# Tuning a nanobody against ribosomal protein uS8

The target, bacterial small ribosomal subunit protein uS8: MSMSDPVADLLTRIRNANMRNKDSLELLSSRMKLNIVKVLKDEGFITNWELDEKGKFPQLRIWLKYVDDLPVIREIKRISKPGLRLYTKGKDCKPVLNGQGISILSTSKGIMSDRQCRNDNIGGEVLCTVC

The starting binder, a nanobody: AVQLQASGGGFVQPGGSLRLSCAASGFTFSLYNMGWFRQAPGKEREFVSYIRLRGGTTYYADSVKGRFTISRDNSKNTVYLQMNSLRAEDTATYYCAKLRDDSDMSSPSAVEYWGQGTQVTVSS

Co-folded model of the target and the binder:
């Protein structure tokens, strides 16, 4: 993925790290990446994250989650892309795998999960799905 | 600030045992892989052992395998190295290390932070 799609970059790095059974990964931080990672933590898909601001460019470190040596994140897909934006309304935001997964949306009130979008009846751009 | 305080070194005869401890502070200990390296006078630092944050999986240099055991206690923020059947060639300064998750965690380049060393001398 190119630097013009930092969301896709984040998701690819997570996929690659999970495939290699890594405990953690580190990448350049951005506000978008950090906010997605916060949702992943709150929804139980990762163990933790840290922002390292000591160098010239902030680094985002993500600790991956495994159960019985299997990644908790089984699949992570980019939905909306720079050349093809995909939106949904809050009430139309359906659960992923009957609630076992999530969608992560960019809304006027920030980056949030499909569950929060339904609760707040707020729509947005569907960035990715995680299951 | 990150601190790694190694202790438990000393003078021991061949065949003896020592247990090194490394108390950690300034970071979330349970999230990091930890290791031990050593350096004999006039030599480069060499890998001894590391222990992963997840599952306690351990790795050892061939020269110490079967004699040394690394362990950790996350409730005490401490990593240990039990050294049995010590030999003269084990004489070195032993360094506790905070590791980044790297494809080669046995390399000094994988070390994010070095502790202060503790001396181990094995001599008759």
């Amino acid at each position: 993925m190119s630097m013009s799609d930092p969301v896709a970059d984040l998701l690819t790095r997570i996929r690659n790290a999970n495939m290699r059974n890594k405990d953690s990964l580190e990448l350049l931080s951005s506000r978008m990446k950090l906010n997605i990672v916060k949702v992943l933590k709150d929804e139980g898909f990762i163990t933790n994250w840290e922002l390292d601001e000591k160098g010239k460019f902030p680094q985002l470190r993500i600790w991956l989650k495994y159960v019985d040596d299997l990644p908790v994140i089984r699949e992570i897909k980019r939905i909306s892309k720079p050349g093809l934006r995909l939106y949904t309304k809050g009430k139309d935001c359906k659960p992923v795998l009957n609630g076992q997964g999530i969608s992560i949306l960019s809304t006027s009130k920030g980056i949030m999960s499909d569950r929060q979008c339904r609760n707040d009846n707020i729509g947005g751009e569907v960035l990715c799905t995680v299951c | 600030a990150v601190q790694l305080q190694a202790s438990g070194g000393g003078f021991v005869q061949p065949g003896g045992s020592l247990r090194l401890s490394c108390a950690a502070s300034g970071f979330t200990f349970s999230l990091y892989n930890m290791g031990w390296f050593r350096q004999a006078p006039g030599k480069e630092r060499e890998f001894v052992s590391y222990i992963r944050l997840r599952g306690g999986t351990t790795y050892y240099a061939d020269s110490v395998k079967g004699r040394f055991t690394i362990s950790r206690d996350n409730s005490k923020n401490t990593v240990y190295l039990q050294m049995n059947s010590l030999r003269a060639e084990d004489t070195a300064t032993y360094y506790c290390a905070k590791l980044r998750d790297d494809s080669d965690m046995s390399s000094p380049s994988a070390v994010e932070y070095w502790g202060q060393g503790t001396q181990v001398t094995v001599s008759s």

The target site includes helix residue Arg20, strand residues Ser24, Leu25, Glu26, Asn48, Glu50, Arg61 and Trp63, and loop residues Asn21, Lys22, Asp23, Tyr66 and Asp69. Numbering runs sequentially along each chain, without an antibody scheme.

Every structure and binding outcome here is computed, and none comes from experiment. Each trial makes one change to the parent sequence, the best binder so far, which stays the same unless a change is kept.

## Trial 1

Q: In the binder's CDR2, Arg52 forms a salt bridge with target Asp23 and a hydrogen bond to the Asn21 backbone. True or false: changing arginine 52 to asparagine weakens predicted binding.

A: True, it becomes far weaker. The binder can no longer be placed reliably. Short, neutral asparagine probably cannot replace the charge pairing with Asp23.

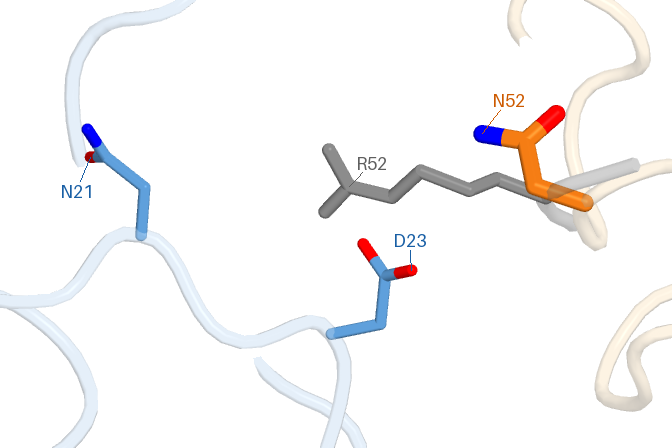
Arginine 52 (gray) to asparagine (orange), with target Asn21 and Asp23 in blue. Throughout, dashed lines are the polar contacts of just the one model drawn; the text goes by what most predictions agree on, which may be fewer bonds.

## Trial 2

Q: In the binder's CDR3, Arg100 has no consistent target contact. In what direction, if any, does arginine 100 to tryptophan move predicted binding?

A: Sharply upward, and the change is kept. Trp100 lies against target Ser24, Leu25, Glu26, Arg61 and Trp63. Its broad ring likely covers surface that arginine leaves unused. Binder Leu31 also gains contact with target Glu50, while binder Arg52 loses its hydrogen bond to the target backbone.

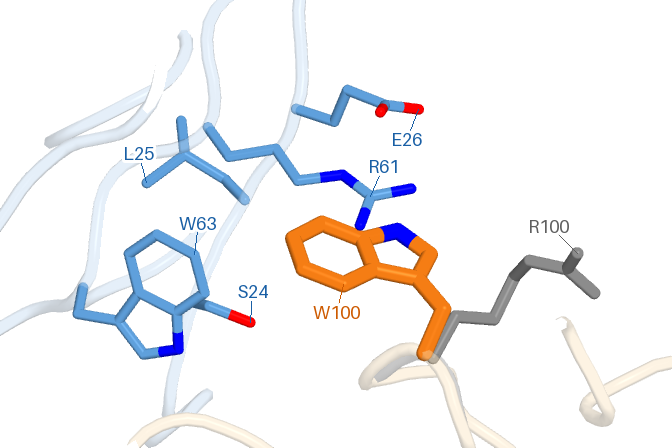
Arginine 100 to tryptophan, with target Ser24, Leu25, Glu26, Arg61 and Trp63.

## Trial 3

Q: Binder Trp100 now covers the target's strands from Ser24 across to Trp63. Suppose we change tryptophan 100 to aspartate. Is that a predicted upgrade?

A: No, a large downgrade. No dependable binding arrangement emerges. A small, charged side chain presumably cannot substitute for the ring's packing.

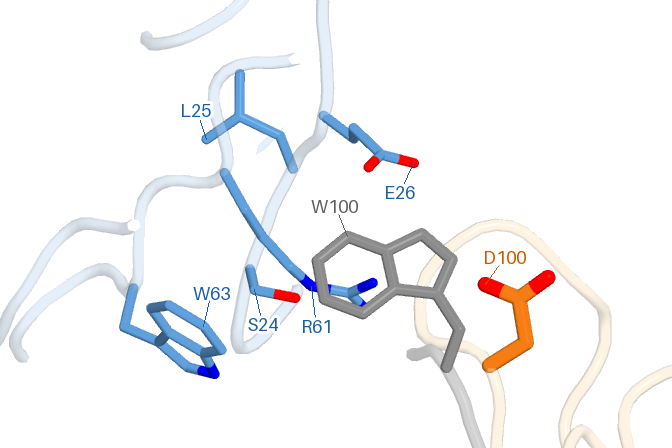
Tryptophan 100 to aspartate, beside target Ser24, Leu25, Glu26, Arg61 and Trp63.

## Trial 4

Q: In the binder's CDR1, Thr28 grazes target Glu50. True or false: threonine 28 to asparagine weakens predicted binding.

A: False, it becomes stronger, and the change is kept. Asn28 brushes target Asn48 and Glu50, while binder Leu31 loses its contact with Glu50. These marginal contacts do not explain the gain.

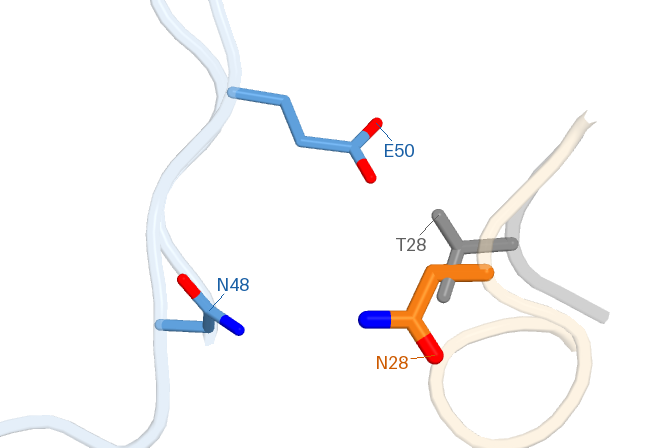
Threonine 28 to asparagine, with target Asn48 and Glu50.

## Trial 5

Q: Binder Trp100 rests on target Ser24, Leu25, Glu26, Arg61 and Trp63. Which way, if any, does tryptophan 100 to tyrosine move modelled binding?

A: Steeply downward. Tyr100 only skims Arg61, so an aromatic ring does not guarantee a fit. Its polar hydroxyl may be hard to accommodate against this patch.

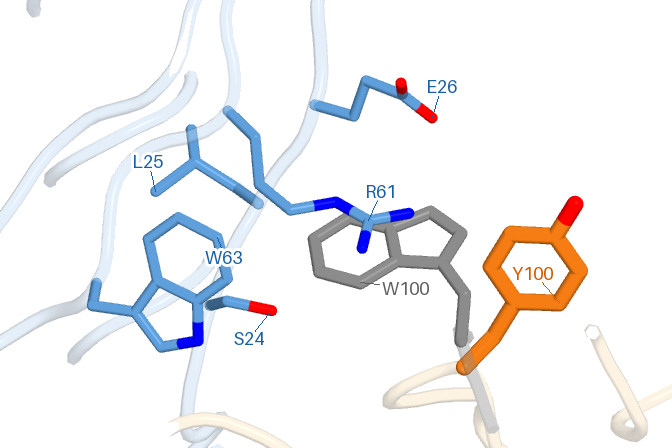
Tryptophan 100 to tyrosine, near target Ser24, Leu25, Glu26, Arg61 and Trp63.

## Trial 6

Q: In the binder's CDR1, Tyr32 hydrogen-bonds to target Glu50 and Arg61 and leans on Trp63. Suppose we change tyrosine 32 to phenylalanine. Is that an upgrade for computed binding?

A: No, a severe downgrade. The binder's placement becomes uncertain. Phenylalanine lacks only the hydroxyl, suggesting that this group's hydrogen bonds help anchor the interface.

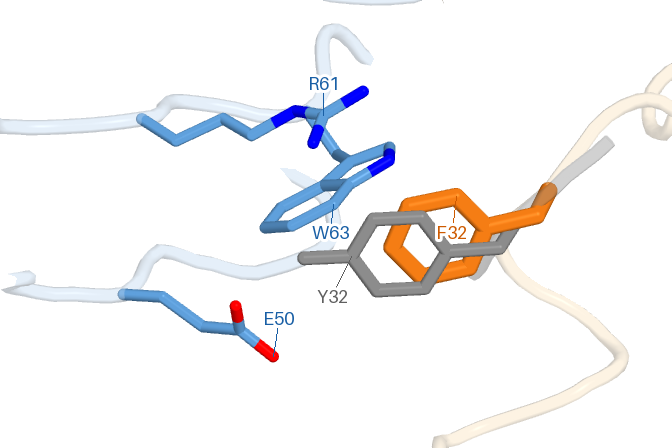
Tyrosine 32 to phenylalanine, with target Glu50, Arg61 and Trp63.

## Trial 7

Q: In the binder's CDR3, Asp102 makes glancing contact with target Lys22. True or false: aspartate 102 to asparagine weakens predicted binding.

A: False; it barely shifts, and the parent sequence stays. Asn102 has no persistent target contact. The negative charge apparently contributes little in this parent sequence.

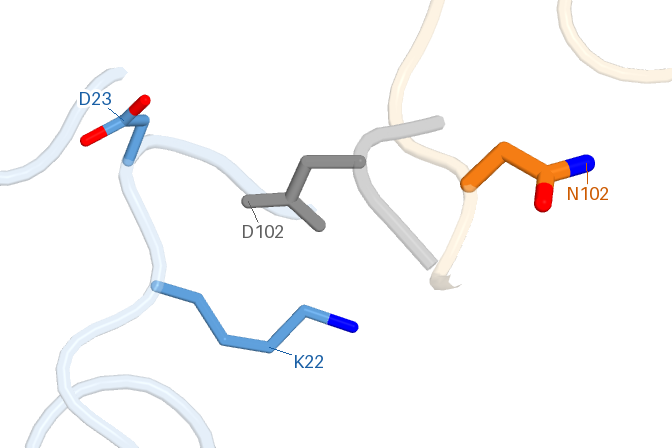
Aspartate 102 to asparagine, with target Lys22 and Asp23.

## Trial 8

Q: In the binder's CDR1, Leu31 nestles against target Asn48 and Trp63, and its backbone hydrogen-bonds to Trp63. In what direction, if any, does leucine 31 to tryptophan move expected binding?

A: Downward. Trp31 retains those contacts and adds target Thr47. However, binder Arg54 loses its salt bridge to target Asp23, and binder Trp100 loses contact with target Trp63. The extra bulk may unsettle the other loops.

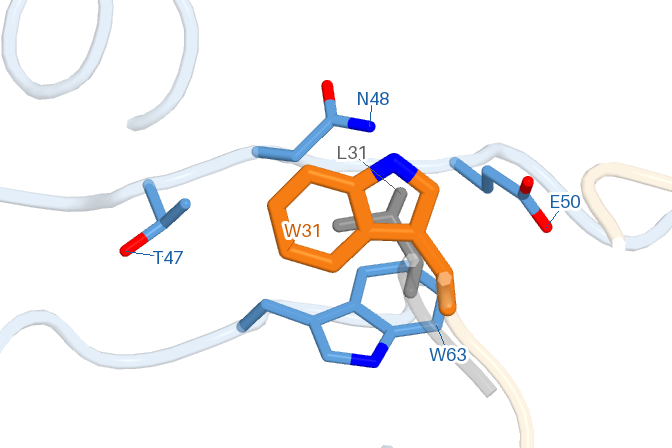
Leucine 31 to tryptophan, with target Thr47, Asn48, Glu50 and Trp63.

## Trial 9

Q: Suppose we instead change leucine 31 to valine, shortening the side chain that meets target Asn48 and Trp63. Is that a predicted upgrade?

A: No, a large downgrade. Val31 holds on to Trp63 but loses Asn48. The binder shifts, and its Arg54 loses the salt bridge to target Asp23 and contact with Tyr66. With both larger and smaller replacements failing, leucine's shape seems to help seat the binder.

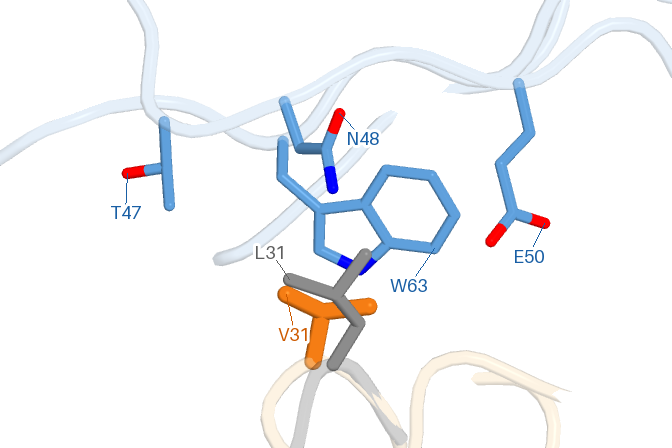
Leucine 31 to valine, with target Thr47, Asn48, Glu50 and Trp63.

## Trial 10

Q: In the binder's CDR2, Leu53 sits against target Asp23. True or false: leucine 53 to valine weakens modelled binding.

A: False, it becomes stronger, and the change is kept. Val53 makes no lasting target contact, but binder Arg54 gains a hydrogen bond to target Asn21 and a salt bridge to Asp69. Binder Leu31 also regains target Glu50. The smaller side chain may let its neighbour settle better.

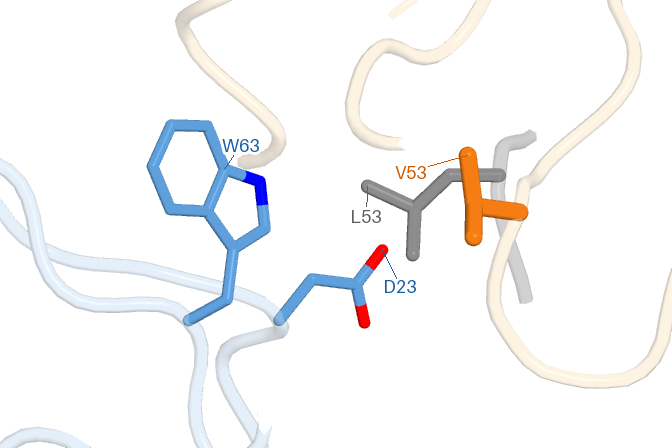
Leucine 53 to valine, with target Asp23 and Trp63.

## Trial 11

Q: Binder Arg54 forms salt bridges with target Asp23 and Asp69, hydrogen-bonds to Asn21 and lies against Tyr66. Which way, if any, does arginine 54 to glutamate move predicted binding?

A: Far downward. The binder finds no convincing position. The reversed charge is probably repelled by the aspartates that attract arginine.

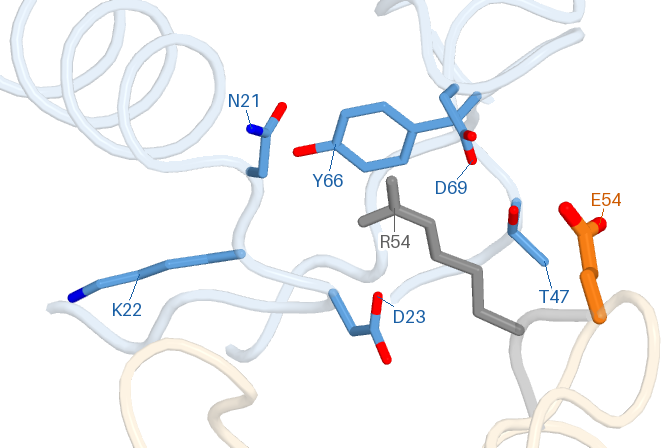
Arginine 54 to glutamate, with target Asn21, Asp23, Tyr66 and Asp69.

## Trial 12

Q: Binder Trp100 spans target Ser24, Leu25, Glu26, Arg61 and Trp63. Suppose we change tryptophan 100 to phenylalanine. Is that an upgrade for predicted binding?

A: No, more of a wash, and tryptophan stays. Phe100 covers the same residues, although binder Asp102 loses a hydrogen bond to the target's Ser24 backbone. A nonpolar ring seems sufficient, which points to the hydroxyl as tyrosine's problem.

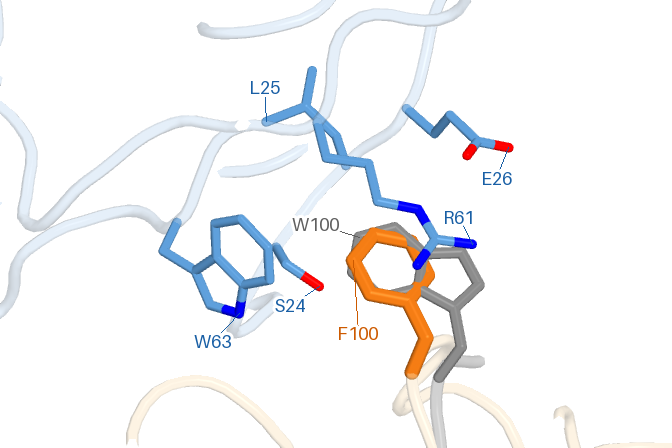
Tryptophan 100 to phenylalanine, with target Ser24, Leu25, Glu26, Arg61 and Trp63.

## Trial 13

Q: Since trial 3, the parent sequence has acquired Asn28 and Val53, with Trp100 covering the same patch. True or false: tryptophan 100 to aspartate weakens predicted binding in this setting.

A: True, it becomes much weaker. Asp100 forms a salt bridge with target Arg61, but the ring's packing disappears and binder Tyr32 loses its hydrogen bond to that arginine. The charge pair apparently cannot repay those losses.

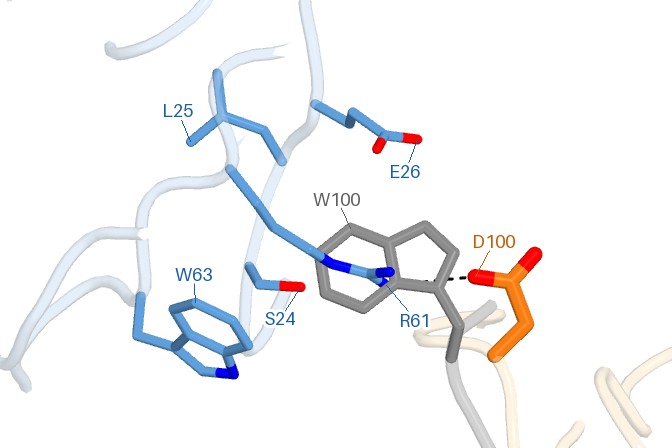
Tryptophan 100 to aspartate, with target Ser24, Leu25, Glu26, Arg61 and Trp63.

## Trial 14

Q: In the binder's CDR3, Glu112 forms a salt bridge with target Arg61. In what direction, if any, does glutamate 112 to tryptophan move computed binding?

A: Strongly downward. Trp112 merely brushes Arg61, and packing is lost between binder Trp100 and target Trp63, and between binder Asp102 and target Lys22. The salt bridge probably helps hold CDR3 in place.

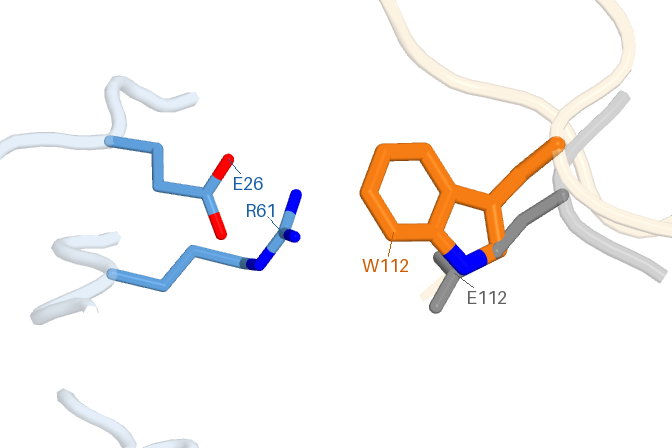
Glutamate 112 to tryptophan, with target Glu26 and Arg61.

## Trial 15

Q: Binder Tyr32 engages target Glu50, Arg61 and Trp63. Suppose we change tyrosine 32 to lysine. Is that a predicted upgrade?

A: No, a major downgrade. No trustworthy complex emerges. Lysine could in principle pair with Glu50, but it lacks a ring to meet Trp63 and may repel Arg61.

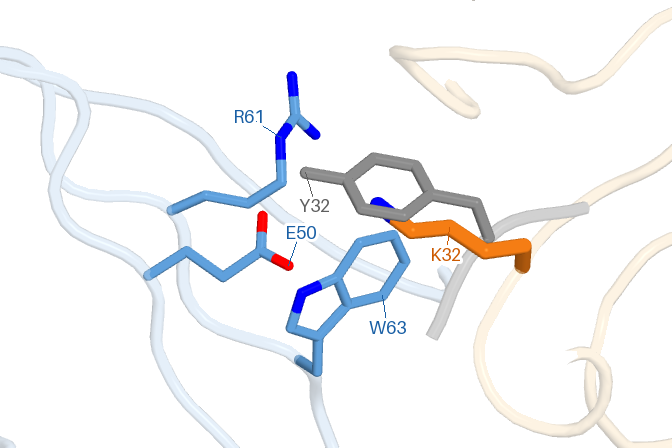
Tyrosine 32 to lysine, with target Glu50, Arg61 and Trp63.

## Trial 16

Q: Binder Arg54 pairs with target Asp23 and Asp69 and contacts Asn21 and Tyr66. True or false: arginine 54 to asparagine weakens expected binding.

A: True, by a wide margin. The binder's position is left unresolved. Even a neutral, polar replacement fails, suggesting a need for arginine's positive charge, its reach, or both.

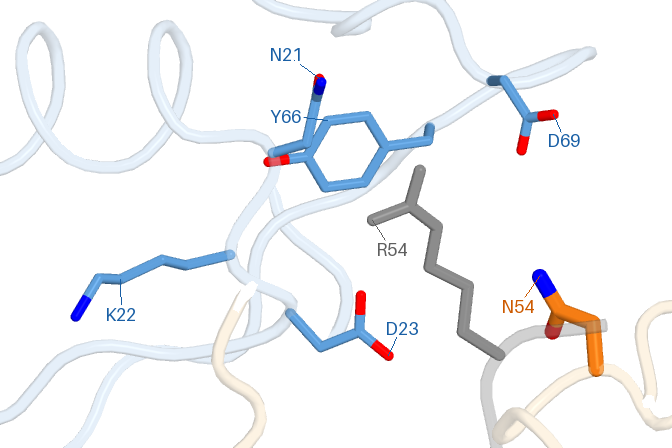
Arginine 54 to asparagine, with target Asn21, Asp23, Tyr66 and Asp69.

## Trial 17

Q: Binder Arg54 also provides packing against target Asp23 and Tyr66. Which way, if any, does arginine 54 to valine move modelled binding?

A: Sharply downward. The binder has no well-defined placement. Valine cannot form arginine's salt bridges or side-chain hydrogen bonds, and is probably too short to preserve the packing.

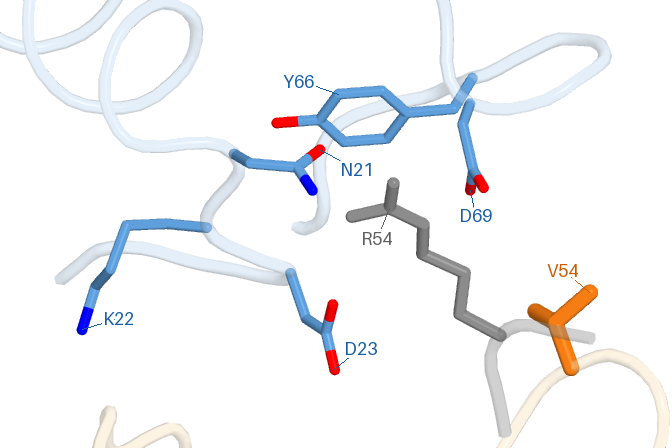
Arginine 54 to valine, overlaid on the parent sequence's pose, with target Asn21, Asp23, Tyr66 and Asp69.

## Trial 18

Q: Binder Trp100 contacts target Ser24, Leu25, Glu26, Arg61 and Trp63. Suppose we change tryptophan 100 to arginine, restoring the starting residue. Is that a predicted upgrade?

A: No, a large downgrade. Arg100 again finds no stable partner, and binder Asp102 loses interactions with target Lys22 and Asp23. Losing the ring likely costs most, and target Arg61 may also repel the new charge.

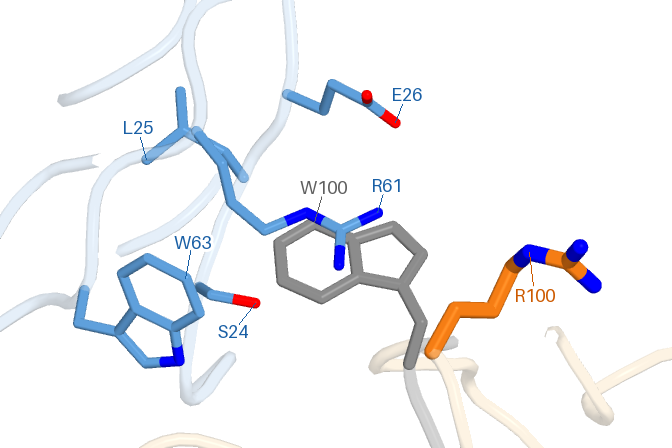
Tryptophan 100 to arginine, with target Ser24, Leu25, Glu26, Arg61 and Trp63.

## What this target wants

The best design combines threonine 28 to asparagine, leucine 53 to valine and arginine 100 to tryptophan, and is predicted to bind far better than the start.

Its sequence: AVQLQASGGGFVQPGGSLRLSCAASGFNFSLYNMGWFRQAPGKEREFVSYIRVRGGTTYYADSVKGRFTISRDNSKNTVYLQMNSLRAEDTATYYCAKLWDDSDMSSPSAVEYWGQGTQVTVSS

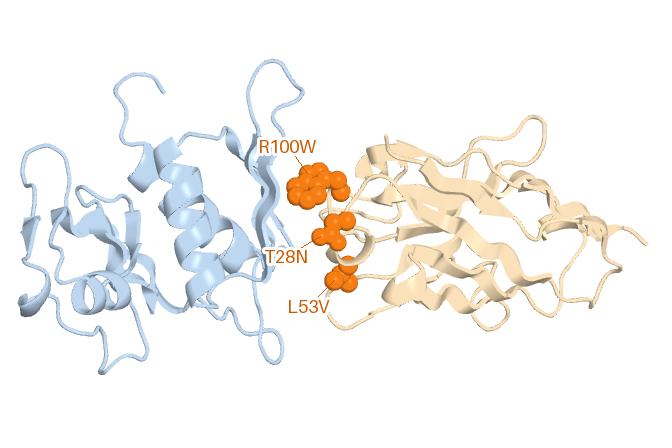
The final complex, with the target pale blue, the binder pale orange and side chains that differ from the start as orange spheres.

Against the target's strands, the predictions favor tryptophan or phenylalanine at binder position 100, tyrosine with its hydroxyl at 32, medium-sized leucine at 31, and glutamate at 112 to pair with target Arg61. Against the loops, they favor arginines at binder positions 52 and 54, facing target Asp23, with the latter also reaching Asp69.

Binder Asn28 and Val53 are favored too, perhaps indirectly. Binder Asp101, Asp102 and Ser103 meet target Lys22 in the final model, though no trial tests them in that setting.

The predictions argue against tyrosine, aspartate or arginine at binder position 100, resizing Leu31, replacing Tyr32, or giving up the charges at 52, 54 and 112.